Designing a minibinder against an Eggerthellaceae regulator

Our target was a predicted transcriptional regulator from Eggerthellaceae, possibly just one domain of it: MENTSLKSQVGSNIARLRTAAGIPQGSFALMVGVSRQYLIDIESGRANPTVDVLERIAGGLDIPIRALFEDF

We started from this 93-residue minibinder: SLLSEEEAEELRAFLRRLDPDIRDEIREIAREAIRERPRQARAYPRSGTFEGLVEAALPVMSEEQLQRFFRVFLRQKGSARVARRVAARVEAR

The site centred on a target helix carrying G26, S27 and the greasy L30, M31 and V32. From the binder's fifth helix, L66 met L30, F70 covered L30 and M31, L74 met V32, Q67 lay on G33 and V34, and R71 sat against the like-charged R56. From its sixth, R84 rested on I23 and M31, A87 met M31, and E91 hydrogen-bonded to the backbone of S27.

Every structure and outcome here was computed, and none was measured. Each round edited the baseline, meaning the best design up to then.

We began with Q67S, F70Q, R84V and V90Y, and according to the prediction, this variant bound far worse than the baseline. It could not be placed reliably on the target. Losing the F70 ring and the long R84 may have uncovered the binder's partner surface for M31, though no edit was isolated.

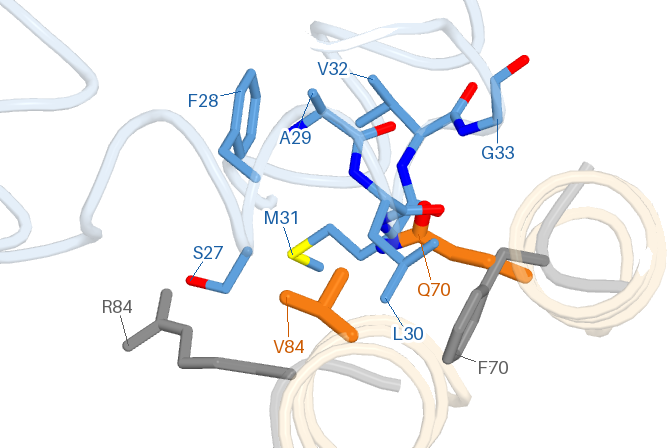
Binder edits R84V and F70Q, laid onto the earlier pose near target L30 and M31, with old side chains gray, new ones orange and target residues blue. Only one of the repeated predictions is pictured each time, with dashes for its possible hydrogen bonds; some don't hold up in repeat predictions, and the text doesn't count them.

With L66K, F70L, R71Y and E91A, the binder was expected to bind much less tightly. Its position became uncertain. Plausibly, lysine suited the greasy L30 poorly, and alanine could not replace the side-chain bond to S27.

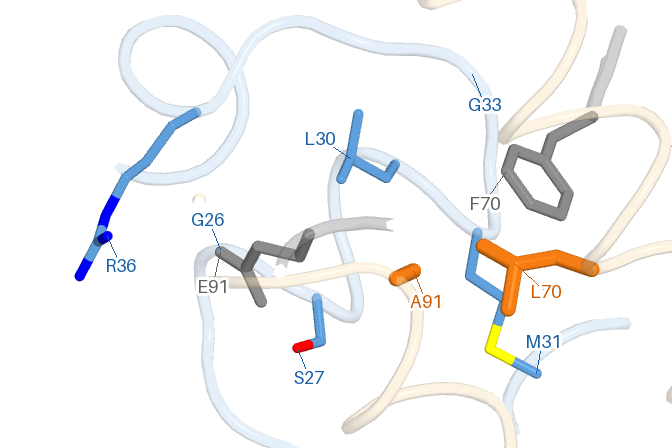
E91A and F70L near target S27, L30 and M31.

Next, A87M in the binder greatly weakened predicted binding, leaving no trustworthy arrangement. Alanine had fitted against target M31, so there was probably no room for something longer.

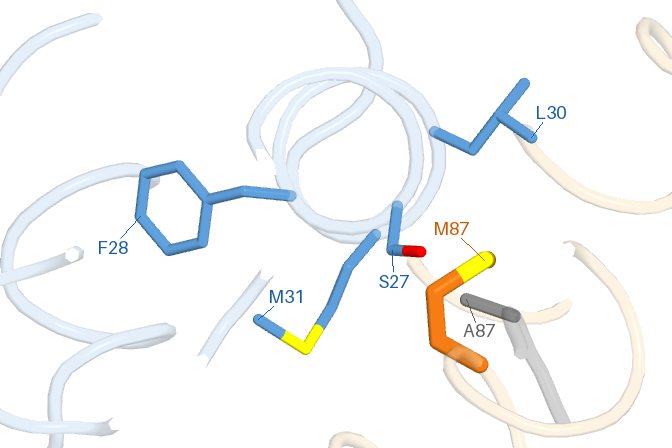
A87M near target S27 and M31.

If A88I and E91T went ahead, the prediction said, the baseline would be far outperformed. A88 had only grazed target S27, whereas isoleucine reached P24. T91 hydrogen-bonded to S27 and nestled against it and L30. Binder A83 also gained M31, while L74 left V32. Branched side chains seemed to fill this end better, and both edits were carried forward.

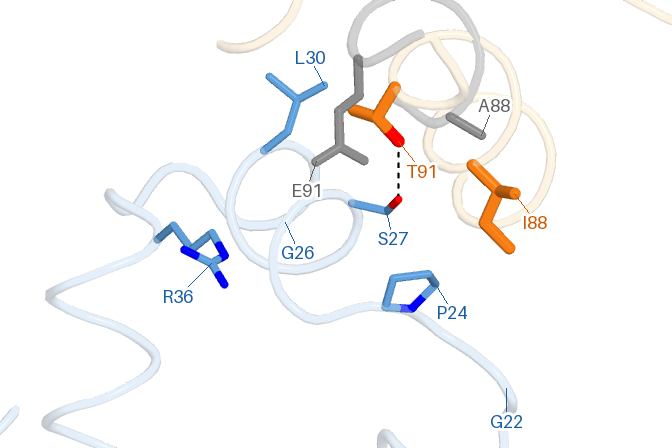
E91T and A88I near target P24, S27 and L30.

Then the change was L66Y with F70M, and the modelled hold was far looser. The binder found no dependable placement. Both original residues had lain on target L30, so the shape of that covering seemed to matter.

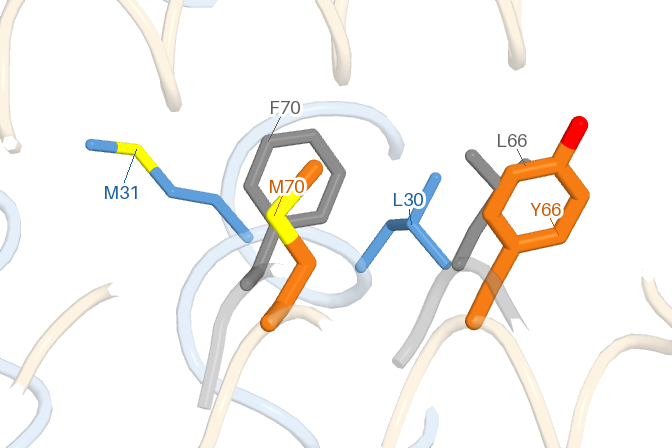
F70M and L66Y near target L30 and M31.

Swapping in L74T left a weaker predicted binder. Leucine had by now settled on target M31, which the shorter threonine hardly reached. Binder A83 and A87 lost M31 too, and R71 slipped from R56, suggesting that position 74 needed length.

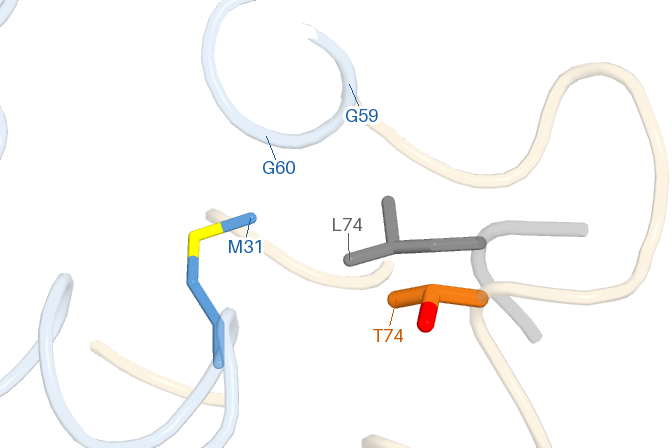
L74T near target M31, G59 and G60.

The variant with E63K, R71S, A80S and R84Y was predicted to bind worse than the baseline. K63 still only skimmed target L30, S71 gave up R56, and S80 loosened from D62. Y84 kept I23 and M31, adding A21 and a hydrogen bond to the G60 backbone, but the set as a whole lost out.

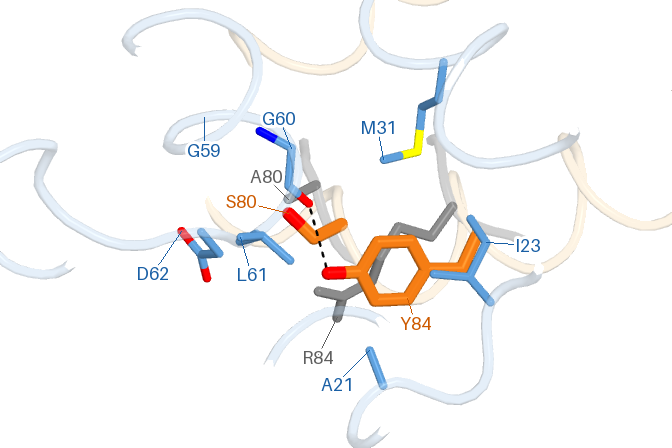
R84Y and A80S near target I23, M31, G60 and D62.

With F70M and T91S, the binder was expected to bind less tightly. Methionine still covered target L30 and M31, but serine lost threonine's hydrogen bond to S27 and its touch on L30. A new bond from binder R71 to the G33 backbone did not rescue it. Since M70 was compatible with a defined complex here, L66Y became the likelier cause of the earlier collapse.

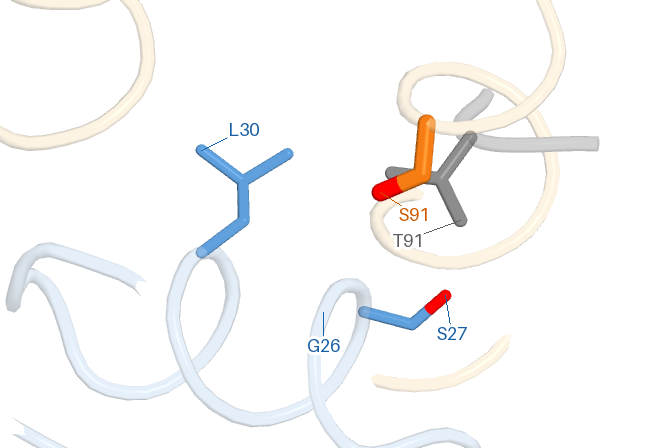
T91S near target G26, S27 and L30.

F70L on its own sharply weakened computed binding. Leucine still reached target L30 and M31, but binder L66 lost L30 and A83 lost M31, while Q67 moved onto L30. Perhaps the broad aromatic ring had kept its neighbours seated.

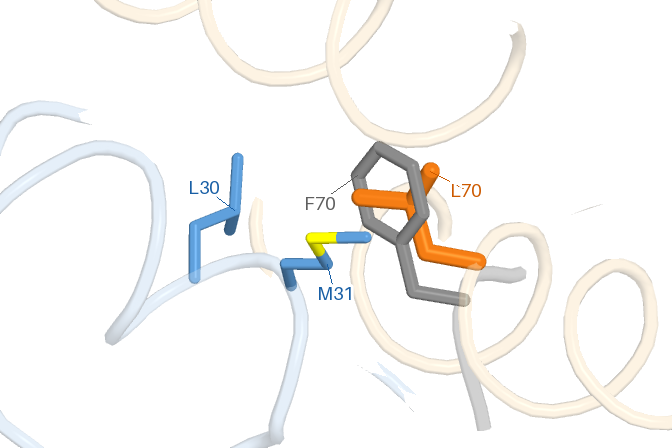
F70L near target L30 and M31.

If L74R went ahead, the baseline was predicted to be beaten by a wide margin. Where leucine had simply leaned on target M31, arginine hydrogen-bonded to its backbone. It also lay against R56, despite their shared charge, while binder R71 withdrew from that residue. A long side chain with a donor at its tip apparently suited this edge of the greasy patch, and we kept it.

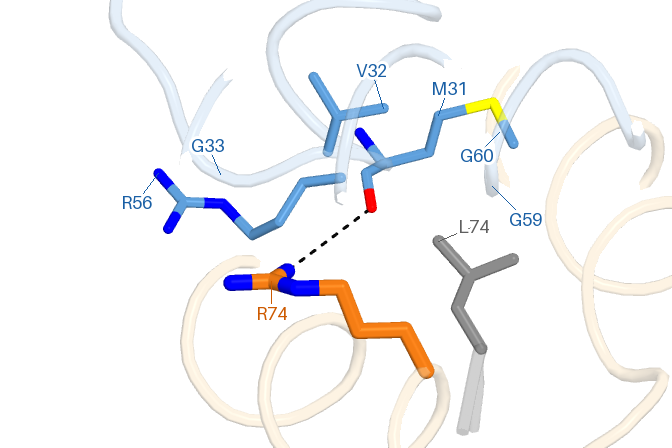
L74R near target M31, V32 and R56.

The next change was R39E, F73L, S79Q and A83R, and the modelled hold was tighter. R83 lay on target M31, which alanine had only brushed, and Q79 came just within reach of D62. Positions 39 and 73 stayed off the interface. Elsewhere, binder R74 gained V32, the A80 backbone bonded to D62, and R84 bonded to the G60 backbone. The edits shared the credit and all entered the baseline.

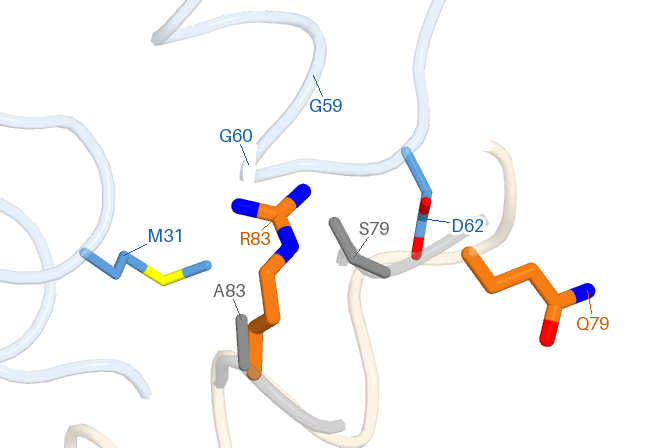
A83R and S79Q near target M31 and D62.

Swapping in I88E left a much weaker predicted binder. Isoleucine had been covering target I23 and P24; glutamate kept only P24, and binder T91 lost its hydrogen bond to S27. A charge probably sat badly on this nonpolar loop.

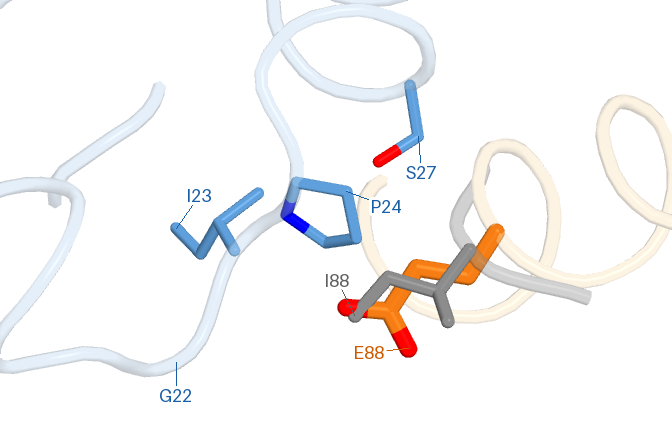
I88E near target I23, P24 and S27.

According to the prediction, the A8I variant bound worse than the baseline. Neither residue engaged the target from the binder's first helix, so the contacts did not explain this one.

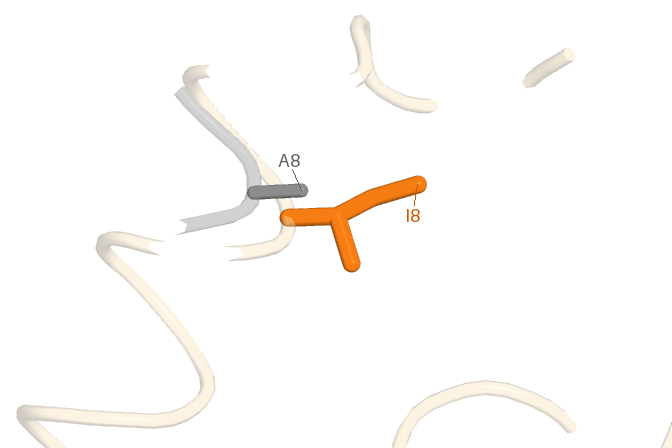
A8I, with no target residue close enough to draw.

With R83V, the binder was expected to bind less tightly. Valine fell short of target M31, binder A80 lost G60 and its bond to D62, and R84 lost a salt bridge it had been making to D62. The long arginine seemed to support that whole corner.

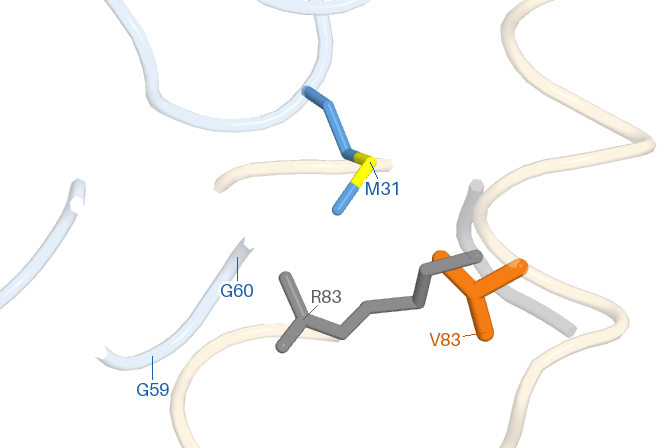
R83V near target M31, G59 and G60.

P20E and I22V in the binder left predicted binding about as it was. Both sat in the second helix, with no lasting hold on the target before or after, and we kept the baseline.

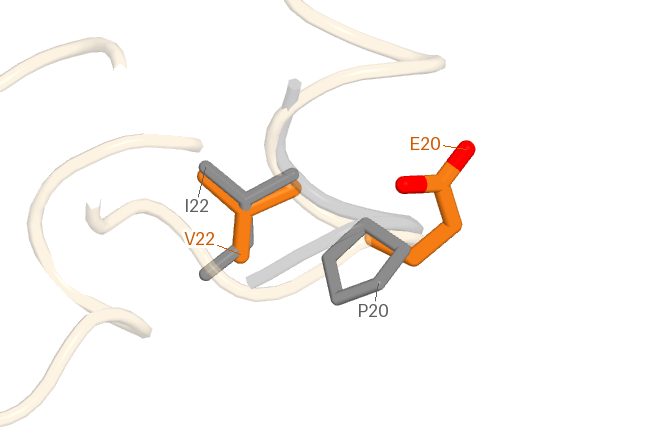
P20E and I22V, with no target residue close enough to draw.

If R74Y, Q79S, A80S and R83M went ahead, the baseline was predicted to remain much the better binder. Y74 kept the bond to the target's M31 backbone and spread onto G59 and G60, and M83 still met M31. But S79 drifted from D62, S80 touched it without the backbone bond, and binder R84 lost its salt bridge. Extra nonpolar contact apparently could not replace the polar links to D62.

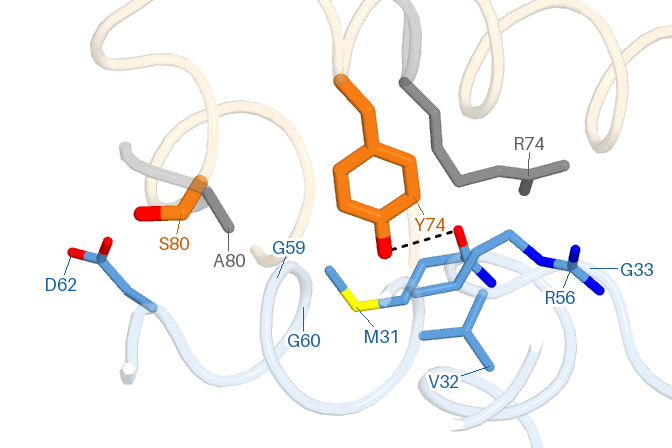
R74Y and A80S near target M31, G60 and D62.

Then the change was F70L, R74E, R84Y and A87D, and the modelled hold was far looser. No reliable complex emerged. F70L had already hurt alone; in addition, glutamate could not donate R74's hydrogen bond, tyrosine could not form R84's salt bridge, and aspartate put a charge where A87 had fitted against target S27.

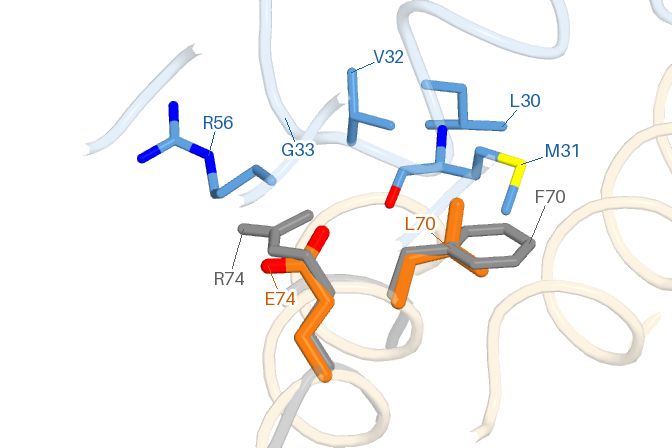
R74E and F70L laid onto the earlier pose near target L30, M31 and R56.

Swapping in R84P left a far weaker predicted binder, with no settled position. Arginine had lain along target I23 and M31 while bonding to G60 and D62. Proline lacked that reach and may also have distorted the sixth helix.

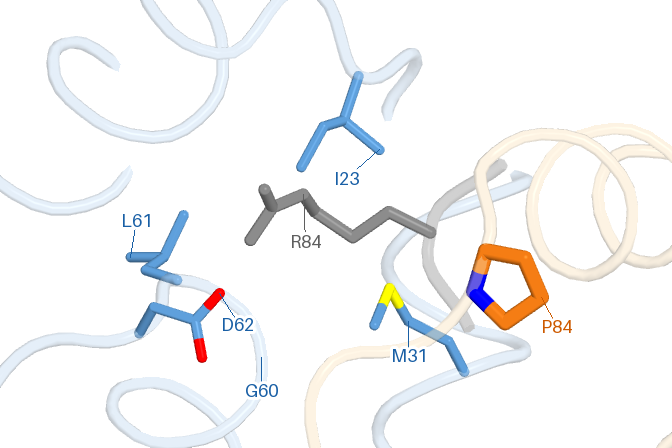
R84P laid onto the earlier pose near target I23, M31, G60 and D62.

The variant with F70H, G78N, Q79M and R81K was predicted to bind far worse than the baseline, and its placement was unclear. The original residues at 78, 79 and 81 had only brushed target D62, so my suspicion fell on the polar histidine facing L30 and M31, though it was not tested alone.

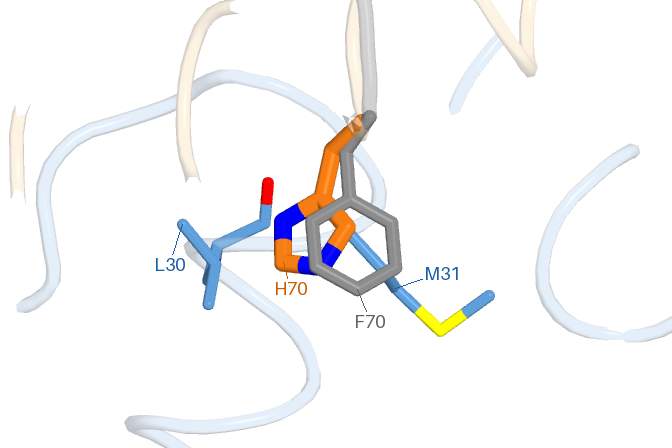
F70H laid onto the earlier pose near target L30 and M31.

The best design therefore carried R39E, F73L, L74R, S79Q, A83R, A88I and E91T. It was predicted to bind far better than the start, with a confidently modelled interface, and its sequence was: SLLSEEEAEELRAFLRRLDPDIRDEIREIAREAIRERPEQARAYPRSGTFEGLVEAALPVMSEEQLQRFFRVLRRQKGQARVRRRVAIRVTAR

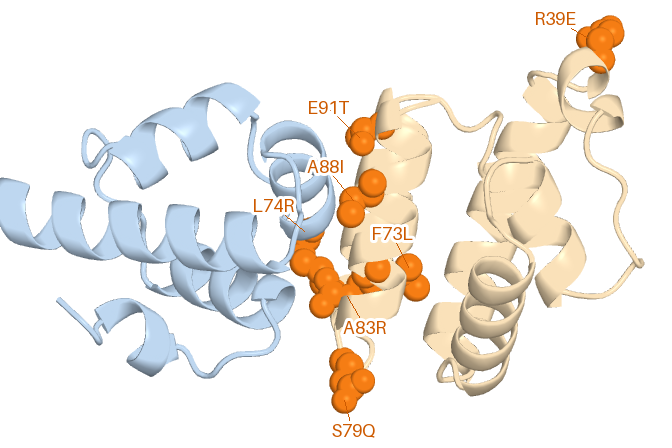
The final complex, with the target pale blue, the binder pale orange and side chains that differ from the start as orange spheres.

So what did this target want? The predictions favored a nonpolar cover over its L30 and M31, supplied by binder L66 and especially the aromatic F70. Around that, they favored long arginines: R74 bonding to the M31 backbone, R83 resting on M31, and R84 reaching past I23 to G60 and D62. They favored small residues where the helices came close, with A80 beside G60 and D62 and A87 beside S27. At the far end, they favored a greasy I88 on I23 and P24, and the hydroxyl of T91 bonding to S27.

The predictions went against replacing F70, shortening 74 or 83, and putting bulk at 87, an acid at 88 or proline at 84. And as A8I showed, even an edit away from the interface could cost predicted binding.